A lone tryptophan, on a loop beside a glycine-rich helix, is the most distinctive residue of this site on a bacterial AraC family transcriptional regulator. An 87-residue minibinder was modelled against it. All structures and outcomes below come from computation, and none was measured.

Target sequence: MDKTIKTELGNIQKVKVEKMYFLYTEVANDPESQQAAWPQFEASFPSLTGRKMFGLDYDDRKAYRVCSLVLDQDEGETYGLDQFEFEGGDYMRLRLNFEPPKLYEMIGPAYGLLIGQYEDSIDWSLPFIEQYKAHNILDIMVPVKGEE

Starting binder sequence: KIKSSEFDLLLKIFKRFKNKSPDSPFNEEDIKEEFFEDLKEYRKKHGPFNSKSLKAMIKYFFKYNPEFGFLSDLLLRLLDEYDAFLR

The two are predicted to dock like this:
């Protein structure tokens, strides 16, 4: 859990993803649907300031969720979006640090690296996670099966 | 200490197509010839690849670049064809 693995794309670390509450929209997990979803989702909010954005890719059911953490400042407002509770889990996190557009171009290779590294340890019943930390920092995470 | 040989193969393919002119029509037979040569070179250098792992990697490697949507499906089909050829 505490081991950092250096790769040419960035550092890999095992992390515990804690329970989170999201406002979200769900689309098909094909590239075109995913790309179209983000501007539409972002337009639901009066401001993006302080919002924490996540992409959740559910391979087993062919779905993708564009998500934002529920904030205290929302004061219960849903903005016409659905809500869900994400239970979290154990994840392998690769932290990408590139300037856009290269940052986004490397999402696929990042997932490929994690998939190749962790193979049968991946829990395909849980979503892959993209966490948008900063304009140049994107955490790419794949779930791993629990071990005691 | 990362396992990198399958990743390096796919990164090479990714860069090849990323650098290609967006106006160039793809030619399935040219892609097949190039991919089979890449697989032959891989096998020569590293031995047999893990087909299950490589398929999962291909699916996600090209997914997040929409201009490559056709490539993921094509490479998955070609990998199945290559595996059948080896039998």
């Amino acid at each position: 859990m505490d081991k950092t693995i250096k790769t040419e794309l960035g550092n890999i670390q095992k992390v515990k993803v804690e329970k989170m509450y999201f406002l979200y929209t769900e689309v098909a997990n094909d590239p075109e649907s995913q790309q179209a979803a983000w501007p539409q989702f972002e337009a639901s909010f009066p401001s993006l300031t302080g919002r924490k954005m996540f992409g959740l890719d559910y391979d087993d059911r062919k779905a993708y969720r564009v998500c934002s953490l529920v904030l205290d400042q929302d004061e219960g407002e849903t903005y016409g979006l659905d809500q869900f509770e994400f239970e979290g889990g154990d994840y392998m996190r690769l932290r990408l640090n590139f300037e856009p557009p290269k940052l986004y171009e490397m999402i696929g290779p990042a997932y490929g690296l994690l998939i190749g590294q962790y193979e049968d340890s991946i829990d395909w019943s849980l979503p892959f996670i993209e966490q948008y930390k900063a304009h140049n920092i994107l955490d790419i995470m794949v779930p791993v099966k629990g071990e005691e | 200490k990362i396992k990198s040989s399958e990743f390096d193969l796919l990164l090479k393919i990714f860069k090849r197509f990323k650098n290609k002119s967006p106006d160039s029509p793809f030619n399935e037979e040219d892609i097949k010839e190039e991919f089979f040569e890449d697989l032959k070179e891989y096998r020569k250098k590293h031995g047999p690849f893990n087909s299950k792992s490589l398929k999962a990697m291909i699916k996600y490697f090209f997914k997040y670049n929409p201009e490559f949507g056709f490539l993921s499906d094509l490479l998955l089909r070609l990998l199945d064809e290559y595996d059948a050829f080896l039998r």

The binder's N-terminal loop and first helix lay near target Thr7, Glu8 and Leu113, while its third helix ran across the target from Pro109 to Trp124. Each variant was built on, and compared with, the current lead, initially the starting design. All changes were to the binder.

## Variant 1

Alanine in place of Phe61 was strongly disfavored by the calculation. From the third helix, the phenyl ring had rested on target Pro109 and Gly112; with alanine, no reliable complex was obtained. Glycine leaves a flat patch on a helix, which a methyl group probably cannot cover as a ring does.

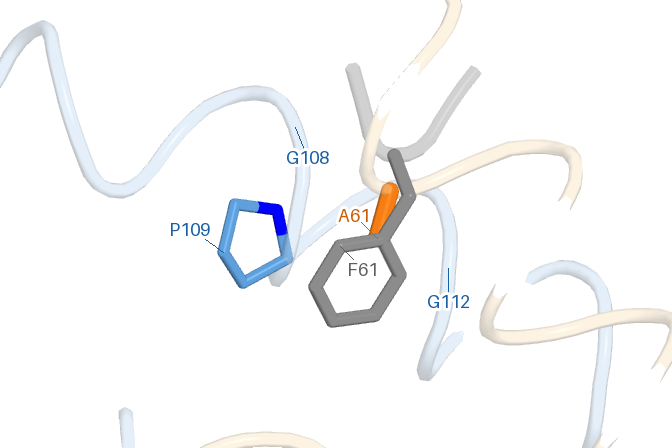
Alanine in place of Phe61 near target Gly108, Pro109 and Gly112, with the old side chain gray, the new one orange and target residues blue. Dashes in these pictures mark polar contacts in a single prediction; the text follows the consensus of the predictions, so the two can differ.

## Variant 2

With proline in place of Phe49 and alanine in place of Phe61, predicted affinity was far lower, and the binder again could not be placed with confidence. Phe49, in a loop, had made no consistent target contact. The alanine had done as much alone, so the proline's own effect remained unknown.

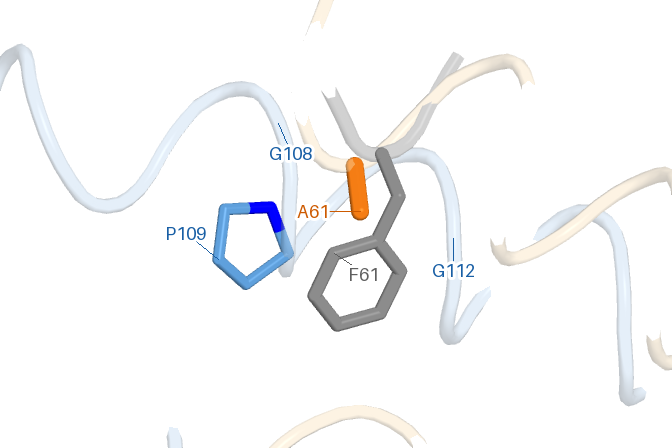
Alanine in place of Phe61, with target Gly108, Pro109 and Gly112.

## Variant 3

Lysine in place of Ser53 increased predicted affinity. In the third helix, serine had rested only against target Glu119. Lysine kept that contact, lay over target Gly116 and hydrogen-bonded to its backbone, suggesting a benefit from a long side chain ending in a donor. Elsewhere, binder Lys3 gained a salt bridge to target Glu8, while binder Phe7 left target Pro109. This variant became the current lead.

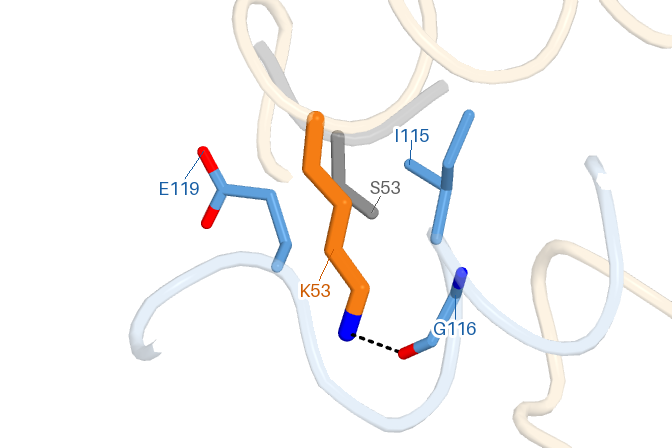
Lysine in place of Ser53, with target Ile115, Gly116 and Glu119.

## Variant 4

Glutamate in place of Lys3, together with aspartate in place of Asn65, had a positive predicted effect. In the N-terminal loop, Glu3 gave up the salt bridge to target Glu8 but hydrogen-bonded to that residue's backbone and packed against target Thr7, Glu8 and Leu113. Asp65, in the loop after the third helix, lost asparagine's packing and backbone hydrogen bond with target Glu105. The closer fit of Glu3 may have outweighed the like charge nearby, although the changes were not separated. Both were carried forward in the current lead.

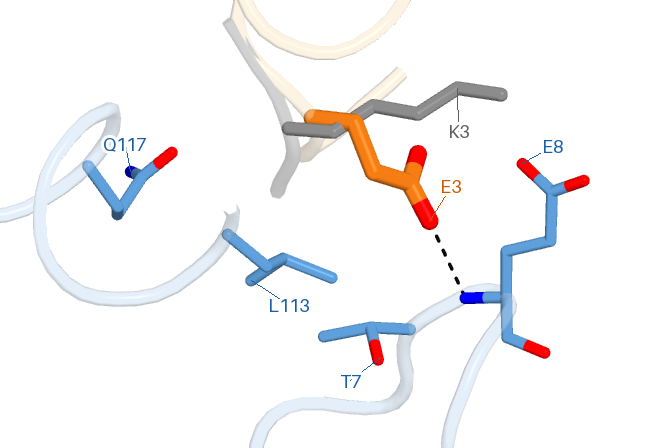
Glutamate in place of Lys3, with target Thr7, Glu8, Leu113 and Gln117.

## Variant 5

Methionine in place of Leu11 and lysine in place of Ala56 left predicted affinity essentially unchanged. In the first helix, leucine had grazed target Glu8, and methionine also brushed Leu9, Met106 and Pro109. In the third, Lys56 kept alanine's contact with target Trp124 and added a salt bridge to target Glu119. Glancing contacts and an ion pair that must compete with water may be worth little. Neither change was kept.

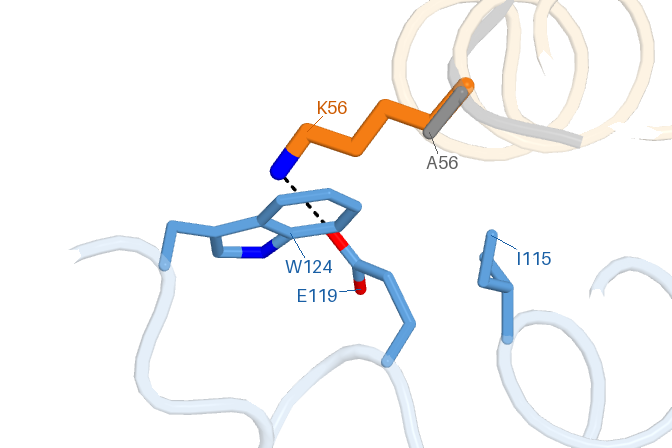
Lysine in place of Ala56, with target Ile115, Glu119 and Trp124.

## Variant 6

Predicted affinity decreased with isoleucine in place of Phe7 and lysine in place of Ala56. From the first helix, Phe7 had packed against target Leu9 and Leu113. Isoleucine kept Leu113 but exchanged Leu9 for Gly116 and Gln117, and binder Glu3 lost its backbone hydrogen bond. Lys56 still met target Trp124, this time without a salt bridge. The lost hydrophobic contact with Leu9 was a plausible cause.

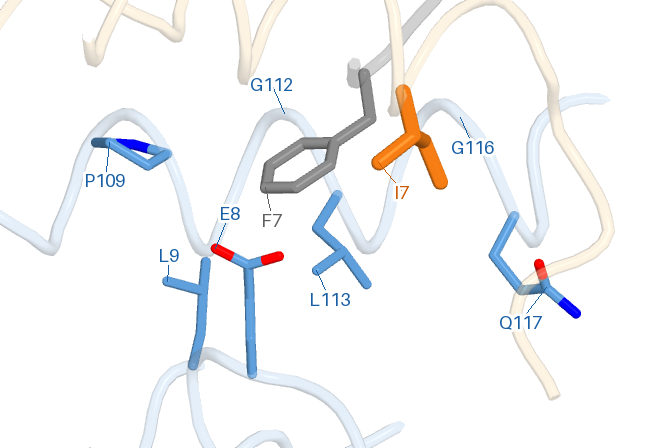
Isoleucine in place of Phe7, with target residues including Leu9, Leu113, Gly116 and Gln117.

## Variant 7

Methionine in place of Leu10 lowered predicted affinity sharply. Neither side chain at this first-helix position engaged the target consistently, so direct contacts did not explain the result. Binder Glu3 lost its hold on target Thr7 and Glu8, perhaps because altered packing within the binder shifted its N-terminus.

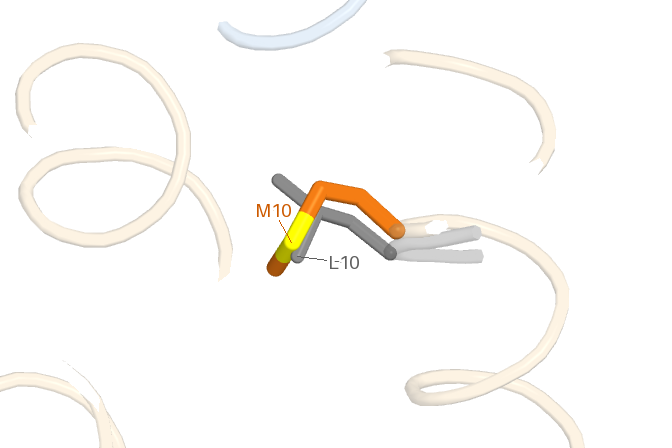
Methionine in place of Leu10, with no target residue near enough to be drawn.

## Variant 8

The calculation strongly disfavored tryptophan in place of Phe7 combined with glutamate in place of Tyr64. No dependable binding arrangement emerged. Phe7 had rested on target Leu9 and Leu113, while Tyr64, just beyond the third helix, had hydrogen-bonded to target Asp57 and Glu130 and packed against Ile107 and Tyr111. Glutamate would remove the ring and set a negative charge beside those carboxylates. Tryptophan might also have been too bulky, and the two effects could not be told apart.

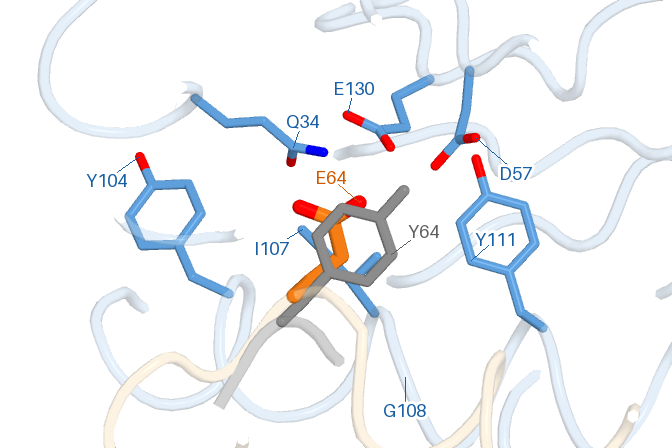
Glutamate in place of Tyr64, laid onto the earlier design's pose, with target residues including Asp57, Ile107, Tyr111 and Glu130.

## Variant 9

For isoleucine in place of Phe7 with tryptophan in place of Tyr60, the predicted effect was large and negative. Tyr60, in the third helix, had hydrogen-bonded to target Asp59 while nestling among Tyr111, Ile115, Trp124 and Phe128. Tryptophan kept the packing and reached target Asp57, but lost the hydrogen bond. Ile7 retained only target Leu113. The larger ring apparently did not make up for the missing hydroxyl and the lost contact with target Leu9.

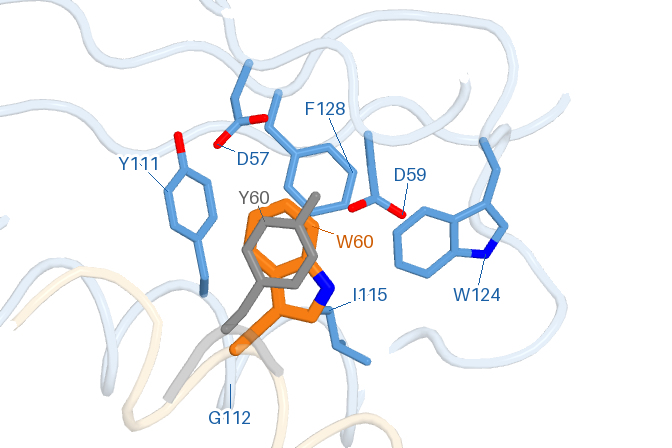
Tryptophan in place of Tyr60, with target residues including Asp59, Tyr111, Ile115, Trp124 and Phe128.

## Variant 10

Isoleucine in place of Phe7, on its own, gave lower predicted affinity. It again traded target Leu9 for Gly116 and Gln117, and binder Glu3 withdrew from target Thr7. The shorter, branched side chain seemed unable to span target Leu9 and Leu113. This change could account for variant 6, whereas the steeper fall in variant 9 suggested an added cost from Trp60.

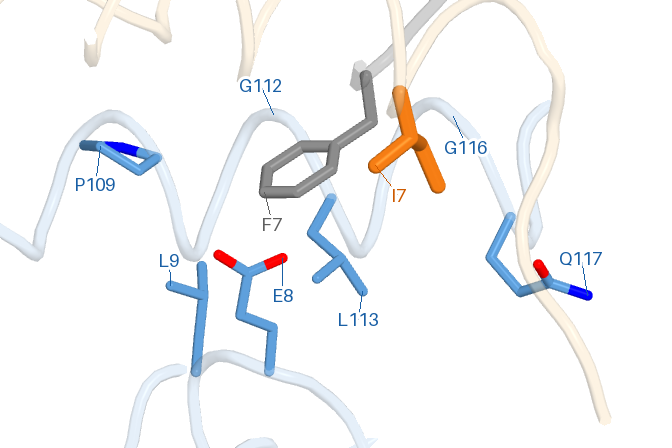
Isoleucine in place of Phe7, with target residues including Glu8, Leu9, Leu113 and Gln117.

## Variant 11

Alanine in place of Phe61, now made in the current lead, caused a large decrease in predicted affinity. A complex was obtained this time, but alanine only skimmed target Gly108, Pro109 and Gly112. Binder Met57 reached Gly112, while binder Lys18 lost its salt bridge to target Glu105. The ring thus appeared important in both backgrounds.

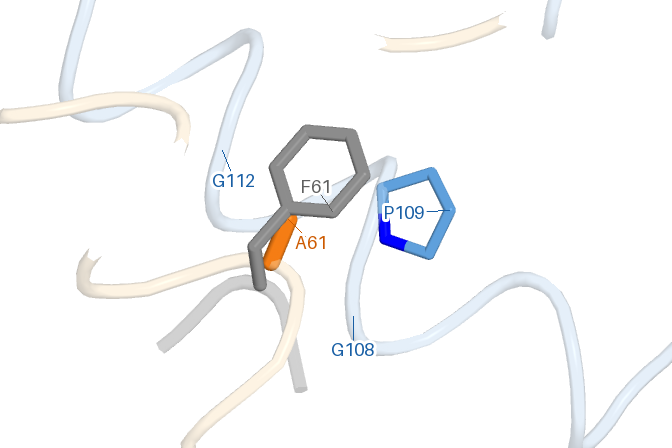
Alanine in place of Phe61, beside target Gly108, Pro109 and Gly112.

## Variant 12

Aspartate in place of Glu3 and glycine in place of Ala56 were strongly disfavored by the calculation. Asp3 lost glutamate's contacts with target Thr7, Glu8 and Leu113 and merely grazed Gln117. Gly56 lost the packing against target Trp124 and only brushed Ile115. Both changes shortened a contacting side chain, and glycine may also have loosened the third helix.

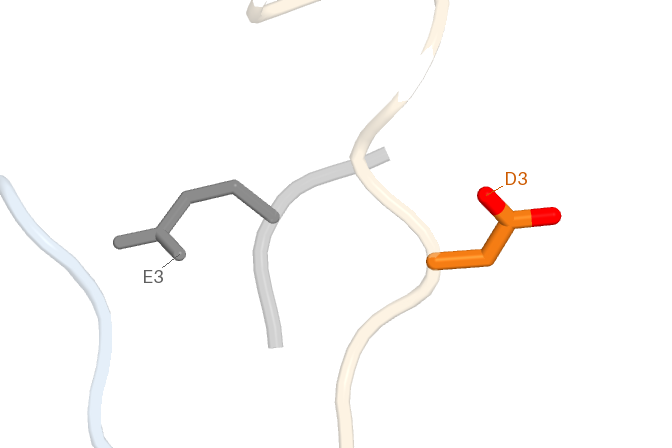
Aspartate in place of Glu3, with the old binder laid onto the new pose and no target residue near enough to be drawn.

## Variant 13

With leucine in place of Ile2 and lysine in place of Glu3, the predicted effect was negative. Leu2 extended the N-terminal loop's packing from target Ile5 to Thr7 and Gln117. Lys3 made only a glancing contact with target Gln117, replacing none of glutamate's interactions and forming no salt bridge to target Glu8. Although the leucine confounded the comparison, this fitted a contribution from Glu3 in variant 4.

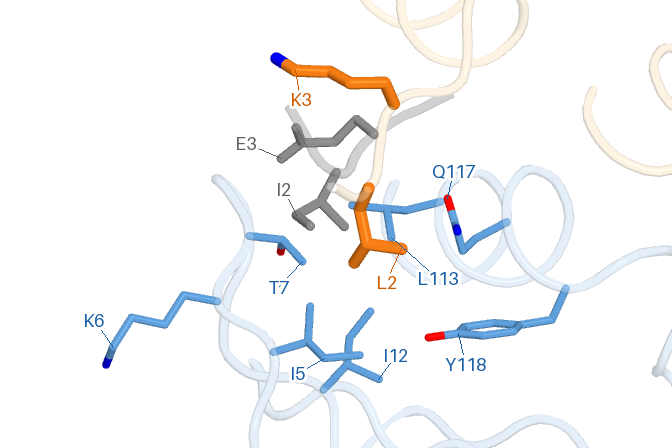
Leucine in place of Ile2 and lysine in place of Glu3, with target residues including Ile5, Thr7, Leu113 and Gln117.

## Variant 14

Predicted affinity was much lower with tryptophan in place of Phe14 and lysine in place of Met57. In the first helix, Trp14 kept phenylalanine's contact with target Pro109 and added Glu105 and Met106. In the third, Lys57 lay on target Ile115 and Gly116, as methionine had. A charge on this nonpolar patch may have been costly, or the larger ring may have shifted the binder, whose Glu3 lost its backbone hydrogen bond. Neither change was tested alone.

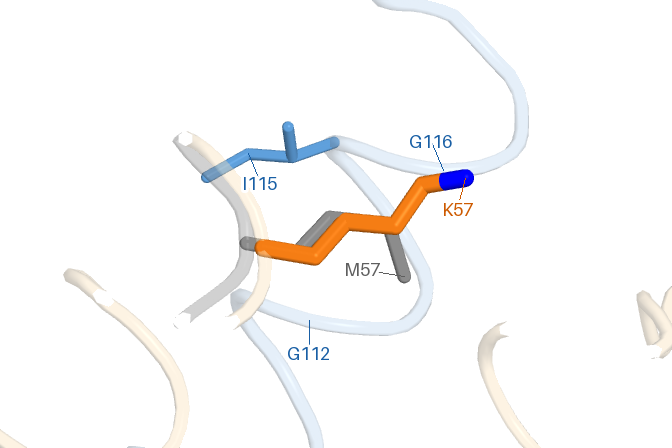
Lysine in place of Met57, with target Gly112, Ile115 and Gly116.

## Variant 15

Asparagine in place of Ser4 decreased predicted affinity. It preserved serine's contact with target Gly116 and added a hydrogen bond to that backbone, but the adjacent binder Glu3 lost target Thr7 and its hydrogen bond to Glu8. The new bond may have drawn the N-terminal loop out of a better position.

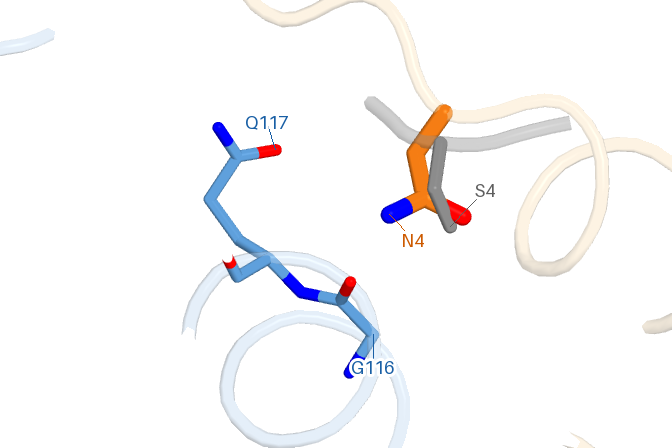
Asparagine in place of Ser4, with target Gly116 and Gln117.

## Variant 16

Aspartate in place of Glu3, as a single change, was disfavored by the calculation. With the same charge but one methylene fewer, it left target Thr7, Glu8 and Leu113 and only skimmed Gln117. Reach therefore seemed to matter here. The decrease was smaller than in variant 12, suggesting that Gly56 had carried its own penalty.

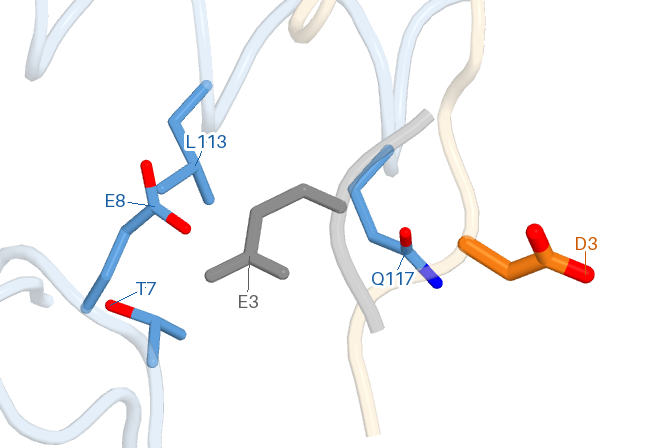
Aspartate in place of Glu3, with target Thr7, Glu8, Leu113 and Gln117.

## Variant 17

Methionine in place of Glu3 and arginine in place of Tyr60 gave lower predicted affinity. Met3 packed against target Glu8 and Leu113 but lost Thr7 and the backbone hydrogen bond. Arg60 formed a salt bridge with target Asp59 and kept Tyr111 and Phe128, yet lost Ile115 and Trp124. Each replacement preserved only part of the earlier interactions, and either could have caused the decrease.

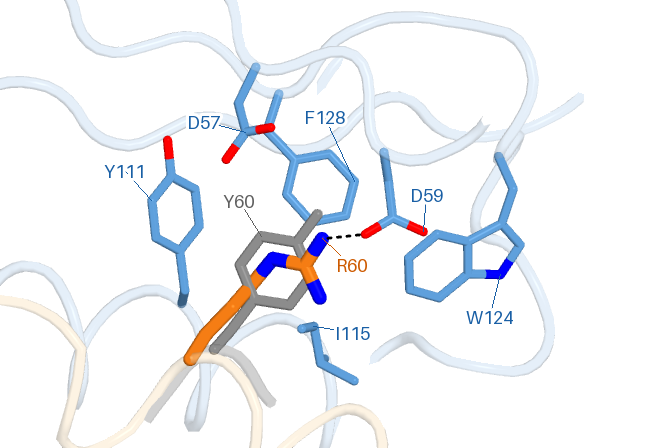
Arginine in place of Tyr60, with target residues including Asp59, Tyr111, Ile115, Trp124 and Phe128.

## The final design and what the site favors

Variant 4 was the best design overall, carrying glutamate in place of Lys3, lysine in place of Ser53 and aspartate in place of Asn65. Its interface was modelled with confidence, and its predicted affinity was far higher than that of the starting design.

Final binder sequence: KIESSEFDLLLKIFKRFKNKSPDSPFNEEDIKEEFFEDLKEYRKKHGPFNSKKLKAMIKYFFKYDPEFGFLSDLLLRLLDEYDAFLR

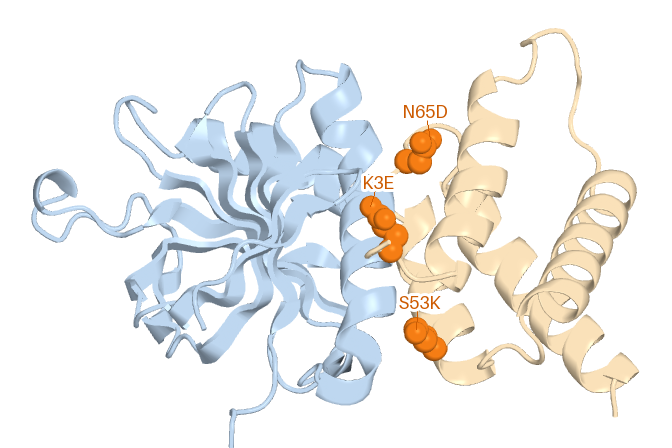
The whole final complex, with the target pale blue, the binder pale orange and the side chains that differ from the start as orange spheres.

The predictions favored aromatic side chains over the target's flat, nonpolar surfaces: binder Phe61 on target Pro109 and Gly112, and binder Phe7 across target Leu9 and Leu113. Where nonpolar patches adjoined carboxylates, tyrosine offered both a ring and a donor, with binder Tyr60 reaching target Asp59 and binder Tyr64 reaching target Asp57 and Glu130. Support for the tyrosines, and for binder Met57 on target Ile115, came only from paired changes.

Toward the edges, the predictions favored side chains that could both pack and hydrogen-bond to the target backbone: binder Lys53 at target Gly116, and binder Glu3 at target Glu8. The benefit of Asp65 was not established.

The calculations argued against shrinking binder residues 3, 7 or 61, replacing Leu10 with methionine, or replacing Ser4 with asparagine. Less directly, they disfavored glycine at binder position 56, tryptophan or arginine at 60, lysine at 57 and an acid at 64. An extra salt bridge or hydrogen bond did not by itself raise predicted affinity, particularly when existing contacts were lost with it.